Engineer: The target is a bacterial glutaredoxin family protein, possibly a single domain of it, and the binder is an antibody Fv.

Target sequence: MRMQWKLFVTRGCHLCELAEQVIRQAGLAAGAVETVEIGYDPELARRYGVRIPVLRLEPAGVELDWPFGADDVRRLHG

Starting binder: VH: QITLKESGPTLVKPTQTLTLTCTVSGFSLTRWNVHWIRQPPGKALEWLGVIYSNDNKIYNAAFMSRLTITKDNSKNQVVLTMNNMDPVDTATYYCARNGDDILGFLYWGQGTLVTVSS VL: DIQMTQSPSSLSASVGDRVTITCKASQDVSFYLAWYQQKPGKAPKLLIYDGSTRATGVPDRFSGSGYGTDFTFTISSLQPEDIATYFCQQFFKLPYTFGQGTKLEIK

Structure prediction before any mutation:
Amino acid sequence: MRMQWKLFVTRGCHLCELAEQVIRQAGLAAGAVETVEIGYDPELARRYGVRIPVLRLEPAGVELDWPFGADDVRRLHG
Amino acid sequence: QITLKESGPTLVKPTQTLTLTCTVSGFSLTRWNVHWIRQPPGKALEWLGVIYSNDNKIYNAAFMSRLTITKDNSKNQVVLTMNNMDPVDTATYYCARNGDDILGFLYWGQGTLVTVSS
Amino acid sequence: DIQMTQSPSSLSASVGDRVTITCKASQDVSFYLAWYQQKPGKAPKLLIYDGSTRATGVPDRFSGSGYGTDFTFTISSLQPEDIATYFCQQFFKLPYTFGQGTKLEIK
Repeated sequence: MRMQWKLFVTRGCHLCELAEQVIRQAGLAAGAVETVEIGYDPELARRYGVRIPVLRLEPAGVELDWPFGADDVRRLHG
Repeated sequence: QITLKESGPTLVKPTQTLTLTCTVSGFSLTRWNVHWIRQPPGKALEWLGVIYSNDNKIYNAAFMSRLTITKDNSKNQVVLTMNNMDPVDTATYYCARNGDDILGFLYWGQGTLVTVSS
Repeated sequence: DIQMTQSPSSLSASVGDRVTITCKASQDVSFYLAWYQQKPGKAPKLLIYDGSTRATGVPDRFSGSGYGTDFTFTISSLQPEDIATYFCQQFFKLPYTFGQGTKLEIK
């Protein structure tokens, strides 16, 4: 079973930059998280547009809405 | 105080279904994932599966054809069901949770030994 | 699945000795590596997480190091109460997997 982290973002999102810092503090390596731009996908924009940044762990489907800390990320991982 | 405790039968016959209940206290099943892990006598621990805070489940592929994990958030209970038990499934069964800001199983139940024999 | 291989499988040492146990992952697990102590009839006790961080209340004679695939667990000065089996475990990806353990005995 392959676990995959996804961070849903838009370009120019300052909160998304803070979320990336939190992810590094939680110990997720730069390549461990797929950054997903939502602006090119109407379904993602509908689901996440007002919520970004959102961190999701697949295939579990657990999500964190901003604000979240490194402790929240590690709780999702655990 | 965070606690987990396994309960259920300690003796099961081959082909029967095992049902174990993990009763938790001191934390919410809506926020925390709970894992089932077993240890055959004298052997390594084996991770069986996890039930996530959102109720989704992931099972170890070696067991997924006969393993079910469910929970009742209001009762603080996580239930393991394993079908078609065999003597090789004799083990101590644990439920466990990772620590706060810790990627490691800090909290374990005391474990329950389940013996599968005729 | 990521296989965790410990070495040695057993060892015997004297009180005051430095004890070293190694754990090798079949794939890169970054720092997501935990060490446990287990005494007969008891659940595992978490000693080290994130490769090198001691859990609360764990004496400083216990330490861990390593990154990626090669990890080391050390007891700097063995005490009589350290008789136990020690396991590594990767927390990097599912299924989580454990080493087969190192049984430590006191001479």

Where does the antibody sit?

Analyst: It covers the target's C-terminal helix and terminal glycine, a stretch of loop and strand, another short loop and the N-terminus. Every structure and binding effect we discuss is a computed prediction, not a measurement. Residues are numbered sequentially along each chain, and each variant is compared with the reference, the best design so far.

Engineer: Heavy-chain N98, in CDR-H3, rests against target G78. I claim N98V makes a better binder. Agree or disagree?

Analyst: Agree, it is predicted to bind better and becomes the reference. Valine still meets G78, although heavy-chain N33 loses its hydrogen bond to that residue and light-chain F91 loses its contact. A nonpolar side chain may suit this spot better than an amide.

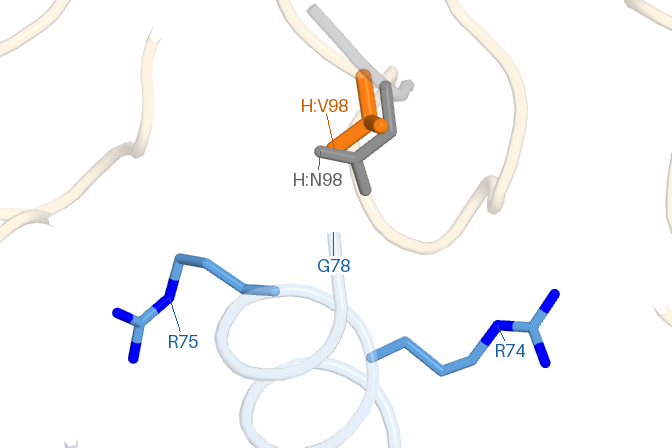
Heavy-chain N98V beside target R74, R75 and G78, with the old side chain gray, the new one orange and target residues blue. Here and below, any dashes link polar atoms that lie close in one sampled model; the discussion ignores those that don't recur across predictions.

Engineer: Heavy-chain R31 hydrogen-bonds through its backbone to target R75, despite their like charges. Heavy-chain D101 touches target D71 and holds target R74 by a salt bridge and a backbone hydrogen bond. How does R31D with D101W rank against the reference?

Analyst: The reference is predicted to bind far more strongly. The variant has no reliable pose. Losing the salt bridge while adding a bulky ring could be responsible, but this pair doesn't separate the edits.

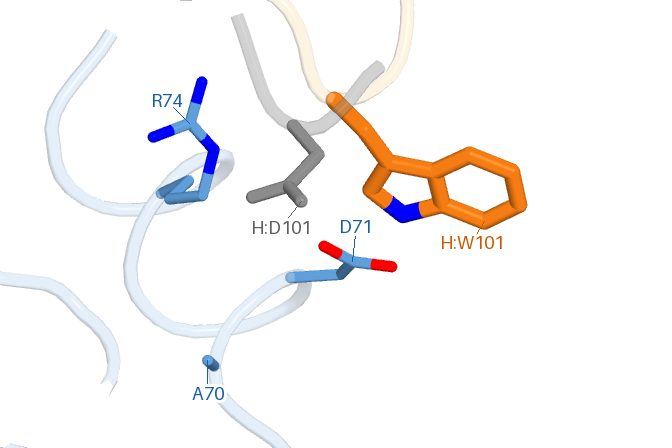
Heavy-chain D101W with target A70, D71 and R74.

Engineer: Light-chain K93, in CDR-L3, only grazes target M1 and M3. Is K93D predicted to be an improvement?

Analyst: Yes, an improvement, and it carries forward. The aspartate hydrogen-bonds to the backbone of target M3. With target R2 next door, a negative charge probably also fits better than a positive one.

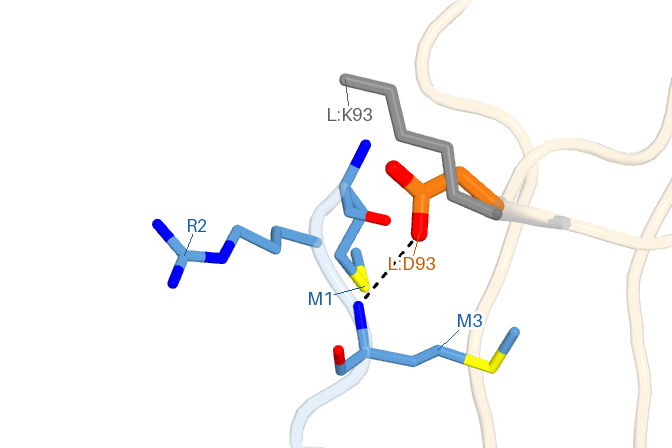
Light-chain K93D with target M1, R2 and M3.

Engineer: Heavy-chain Y52, in CDR-H2, lies against target A60 and V62. Weaker or stronger with Y52M?

Analyst: Much weaker in the prediction, and the antibody can't be placed with confidence. Methionine is hydrophobic but flexible, so this patch may need the broad, rigid face of a ring.

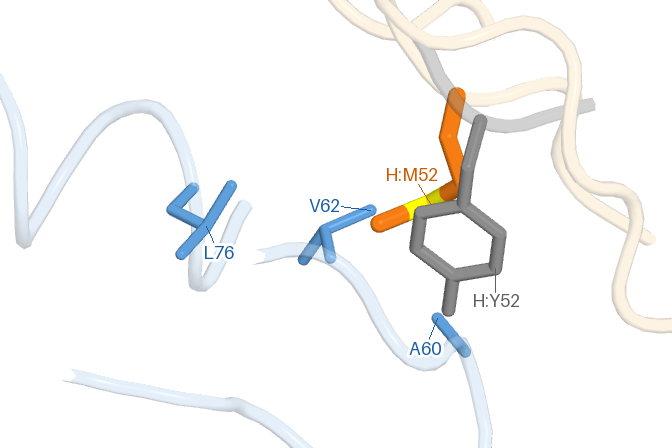
Heavy-chain Y52M with target A60, V62 and L76.

Engineer: Its neighbor, heavy-chain S53, just brushes target V62. Does S53L improve binding?

Analyst: No, it's predicted to be roughly neutral, so serine stays. Leucine reaches target V62 and L76, and heavy-chain N33 gains a hydrogen bond to the backbone of target R75. The contacts don't explain why these additions bring no benefit.

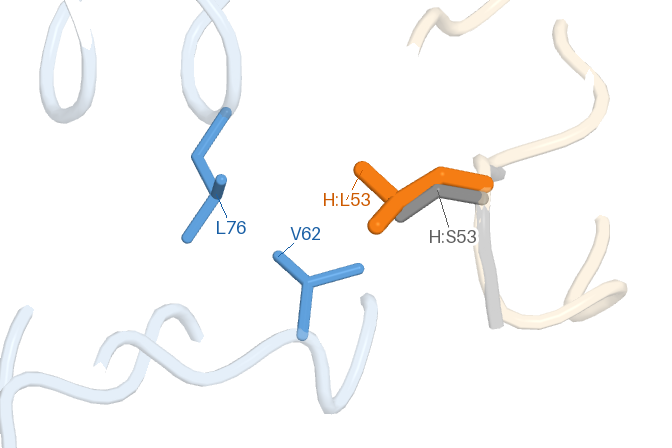
Heavy-chain S53L with target V62 and L76.

Engineer: Light-chain Y32, in CDR-L1, hydrogen-bonds to the backbone of target G27 and leans on target H77. Suppose Y32H, together with heavy-chain R31Q beside target R75, binds better. Do you agree?

Analyst: I disagree; predicted binding is far worse. Glutamine keeps the backbone bond to R75, and histidine keeps the bond to G27 but leans on that glycine instead of H77. In the heavy chain, N56 gains contact with target A60, while N33 loses its bond to target L76 and L103 leaves target R74. A looser hold on the helix is plausible, with either edit potentially to blame.

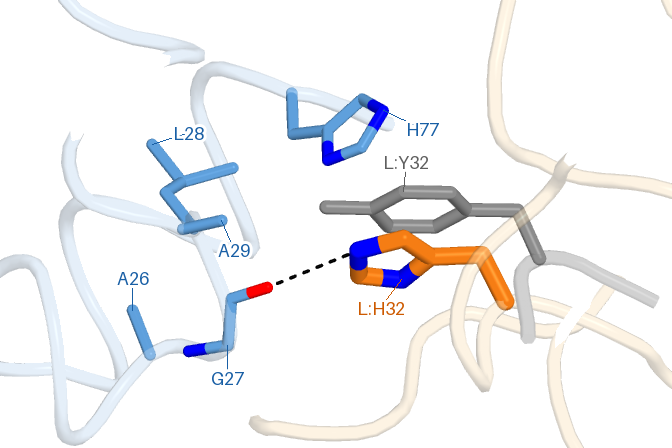
Light-chain Y32H with target G27, L28 and H77.

Engineer: Heavy-chain V98 sits against target G78. Which binds more strongly, V98I or the reference?

Analyst: Neither; they look equivalent in the prediction, and valine stays. Isoleucine also meets G78. Hydrogen bonds from heavy-chain N33 to target L76 and heavy-chain D101 to target R74 disappear, but so does a close approach of like charges between heavy-chain D100 and target D71. These effects may cancel.

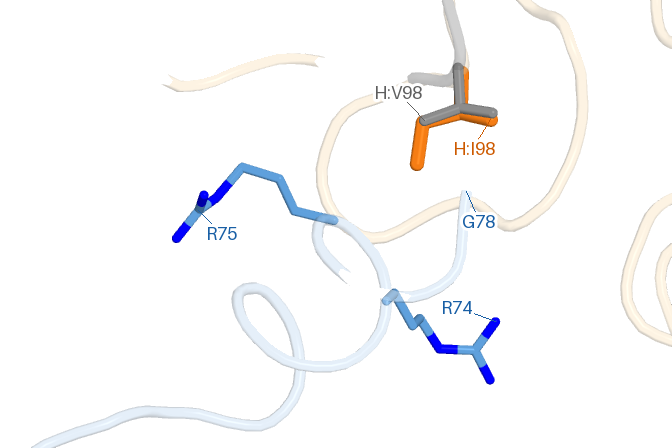
Heavy-chain V98I with target R74, R75 and G78.

Engineer: Light-chain T53, in CDR-L2, makes no lasting contact with the target. Would T53S be expected to improve on the reference?

Analyst: No, they come out roughly equal, and the edit is dropped. Serine makes no lasting contact either, so the missing methyl group probably matters little.

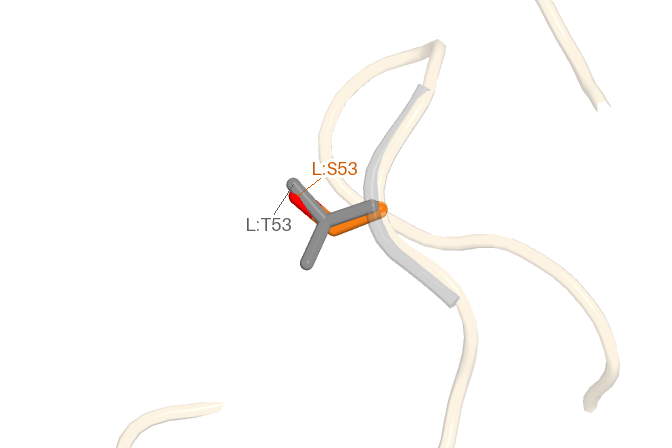
Light-chain T53S, with no target residue near enough to draw.

Engineer: Heavy-chain L103, in CDR-H3, touches target R74 and H77, while heavy-chain Y52 covers target A60 and V62. Is the binder weaker or stronger with L103W and Y52M together?

Analyst: Far weaker, as computed, with no dependable pose. Y52M alone already does that, so we learn little about tryptophan at heavy-chain 103.

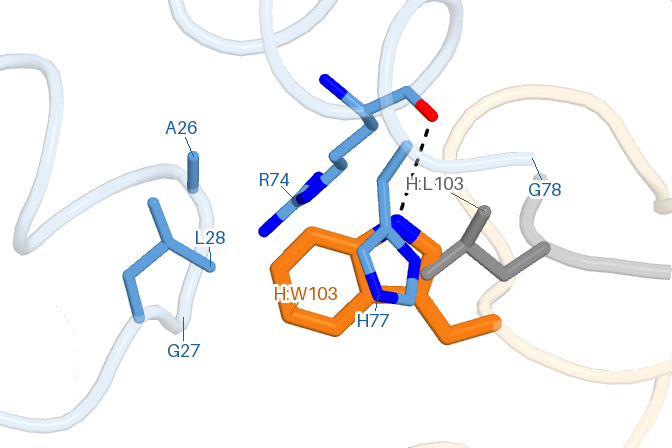
Heavy-chain L103W with target G27, L28, R74 and H77.

Engineer: Light-chain F92, in CDR-L3, hardly reaches target M3, and light-chain Y32 contacts target G27 and H77. Does Y32F with F92D improve binding?

Analyst: Yes, the prediction improves, and both edits join the reference. Phenylalanine gives up the hydrogen bond to G27 but rests on target L28 and H77. The aspartate forms a salt bridge with target R2 and also bonds to it through its backbone. Charge pairing and nonpolar packing could each help, and neither is isolated.

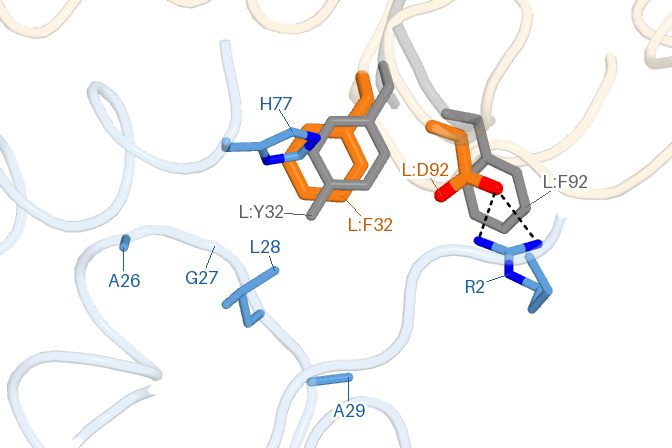
Light-chain Y32F and F92D with target R2, G27, L28 and H77.

Engineer: Light-chain D50, in CDR-L2, forms a salt bridge with target R74. My claim is that D50E, plus heavy-chain Y52P at the contact with target A60 and V62, beats the reference. Agree or disagree?

Analyst: Disagree; it is predicted to bind far worse, in a different pose. Proline only skims target E58, and the glutamate pairs with target R75 instead. Losing the ring is a likely contributor, given Y52M, though proline's constrained backbone or the longer acid could add to it.

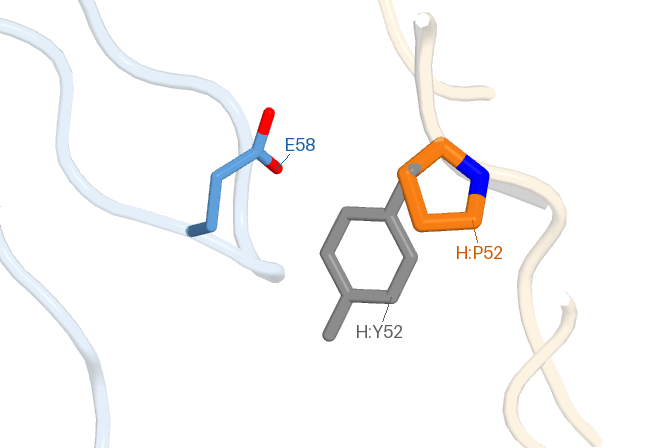
Heavy-chain Y52P with target E58, the old binder overlaid on the variant's pose.

Engineer: Heavy-chain I102, in CDR-H3, has only a glancing contact with target R74. Combine I102L with heavy-chain Y52V, again at target A60 and V62. How does that rank?

Analyst: The reference has far stronger predicted binding. The pose changes, leaving valine faintly touching target E58 and P59, and leucine faintly touching target V62. Valine is probably too small to stand in for the ring, although the share due to I102L is unknown.

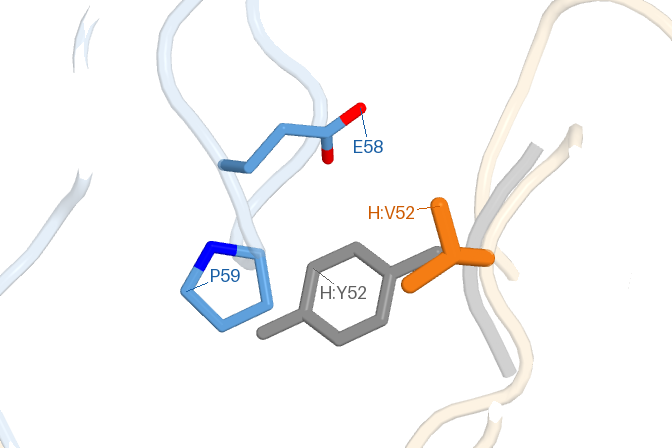
Heavy-chain Y52V with target E58 and P59, the old binder overlaid on the variant's pose.

Engineer: In the reference, heavy-chain R31 of CDR-H1 lies along target R75, positive beside positive, and keeps its backbone bond. Is R31E alone predicted to be an improvement?

Analyst: No, a step backward. Glutamate scarcely touches R75. Heavy-chain N54 also loses its bonds to target A60 and G61, and light-chain D92 its salt bridge to target R2. Arginine's packing and backbone bond apparently outweigh the repulsion.

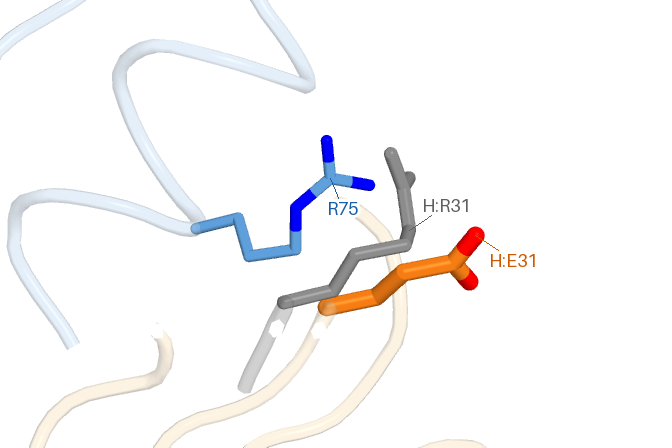
Heavy-chain R31E with target R75.

Engineer: And heavy-chain R31D alone, at that same contact with target R75: weaker or stronger?

Analyst: Weaker, by prediction. Aspartate also makes little contact with R75, and heavy-chain N54 loses its bond to target A60. Neither acid turns an opposite charge into a salt bridge. The drop is smaller than with R31D and D101W together, suggesting D101W adds harm, though the references differ.

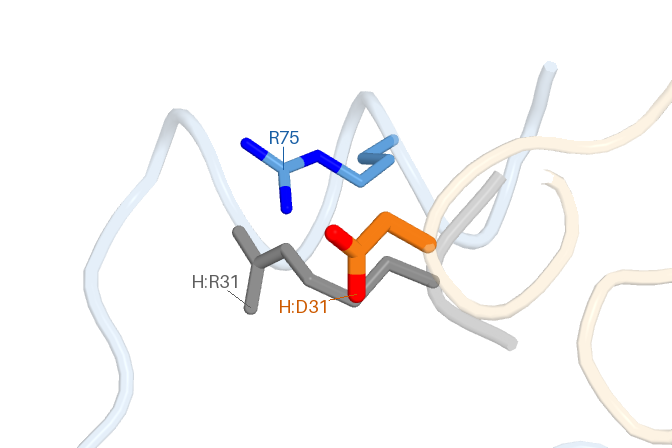
Heavy-chain R31D with target R75.

Engineer: Heavy-chain N54, in CDR-H2, bonds to the backbone of target A60 and G61 and touches target V62. Heavy-chain L103 rests on target H77. Does N54L with L103N improve binding?

Analyst: No, it makes predicted binding far worse, and no trustworthy pose emerges. Leucine's side chain can't make those hydrogen bonds, and asparagine puts a polar group at a packing contact. Either could explain the loss.

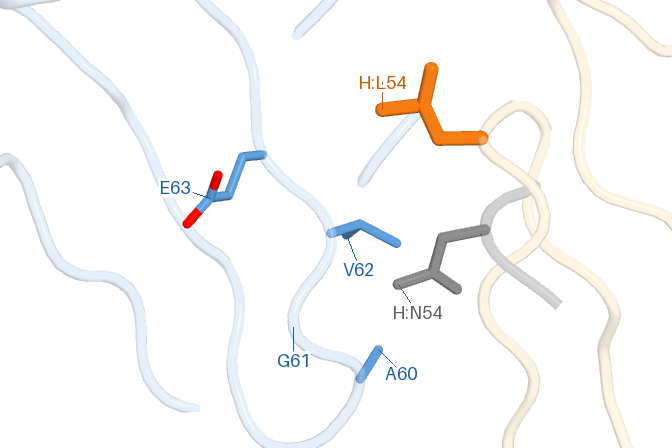
Heavy-chain N54L with target A60, G61, V62 and E63.

Engineer: Light-chain F31, in CDR-L1, lies against target G27. Say F31Q is the better binder. Do you agree?

Analyst: I disagree; predicted binding is about equal, so phenylalanine stays. Glutamine hydrogen-bonds to the backbone of G27, which may make up for the lost packing.

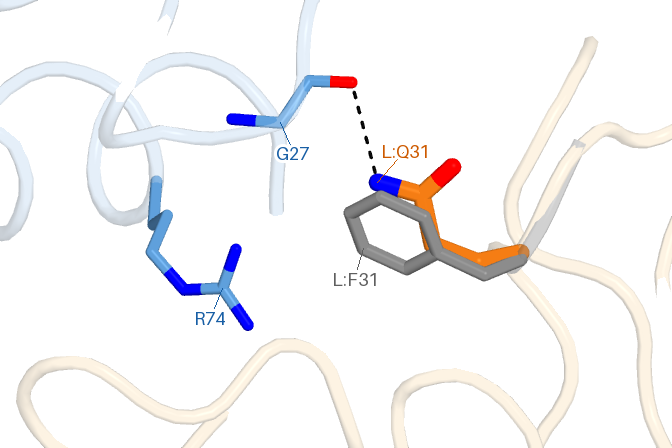
Light-chain F31Q with target G27 and R74.

Engineer: Light-chain D92 holds target R2 with a salt bridge and a backbone hydrogen bond. Which ranks higher, D92E or the reference?

Analyst: Neither; their computed binding looks equivalent, and aspartate stays. Glutamate keeps the salt bridge without the backbone bond, suggesting that charge matters more here than length.

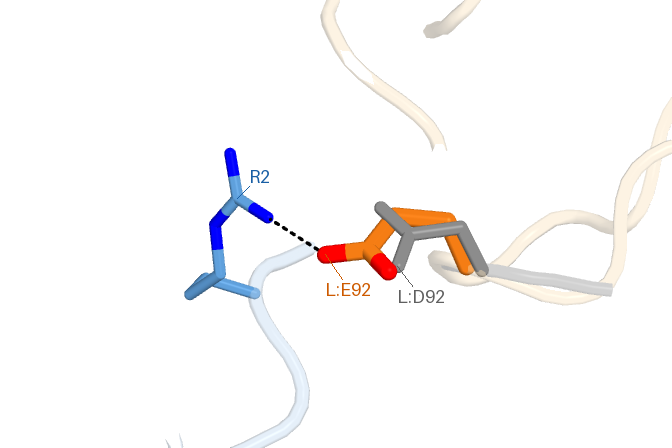
Light-chain D92E with target R2.

Engineer: Heavy-chain Y52 covers target A60 and V62, and light-chain F31 touches target G27. Is Y52F with F31D expected to be an improvement?

Analyst: No, a predicted step backward. Phenylalanine retains both contacts, but the aspartate finds no stable partner, and heavy-chain I58 loses contact with target A60. The cost could come from the missing tyrosine hydroxyl, the lost G27 contact or both.

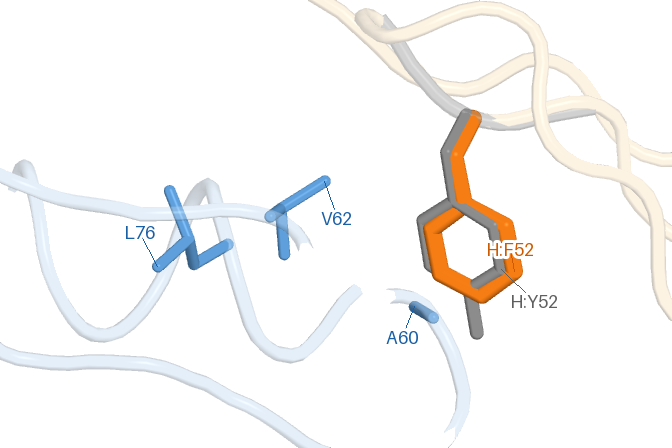
Heavy-chain Y52F with target A60, V62 and L76.

Engineer: Which design is best overall?

Analyst: The one carrying heavy-chain N98V and light-chain Y32F, F92D and K93D. It is predicted to bind far better than the start, with a confidently modelled interface.

Its sequence: VH: QITLKESGPTLVKPTQTLTLTCTVSGFSLTRWNVHWIRQPPGKALEWLGVIYSNDNKIYNAAFMSRLTITKDNSKNQVVLTMNNMDPVDTATYYCARVGDDILGFLYWGQGTLVTVSS VL: DIQMTQSPSSLSASVGDRVTITCKASQDVSFFLAWYQQKPGKAPKLLIYDGSTRATGVPDRFSGSGYGTDFTFTISSLQPEDIATYFCQQFDDLPYTFGQGTKLEIK

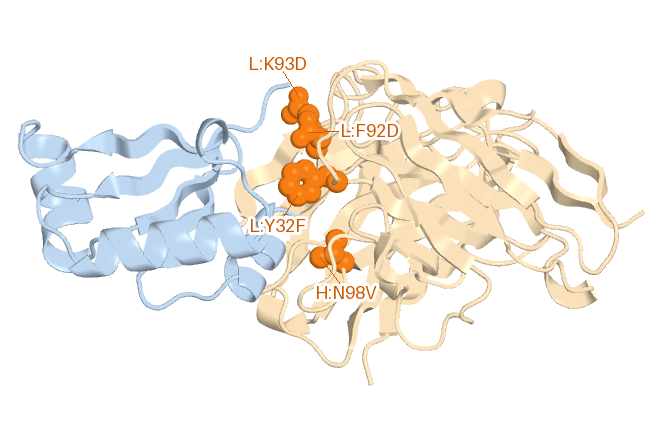
The whole final complex, with the target pale blue, the binder pale orange and side chains that differ from the start as orange spheres.

Engineer: What does this target want from a binder?

Analyst: Near target R2 and M3, the predictions favor acids: aspartate at light-chain 93, and aspartate or glutamate at light-chain 92. Against target G78 they favor valine or isoleucine at heavy-chain 98. Phenylalanine at light-chain 32 fits target L28 and H77, though its support comes from a paired edit. Light-chain 31 accepts phenylalanine or glutamine, both of which reach target G27.

At target A60 to V62, the favored designs keep the ring of heavy-chain Y52 and the hydrogen-bonding amide of heavy-chain N54. Along the helix, they keep heavy-chain R31 on target R75, heavy-chain L103 on target H77, and the acids heavy-chain D101 and light-chain D50 on target R74. Of these, only Y52 and R31 are backed by single edits.

The predictions argue against replacing heavy-chain Y52, above all with a nonaromatic residue, and against putting an acid at heavy-chain 31 merely because a target arginine is close.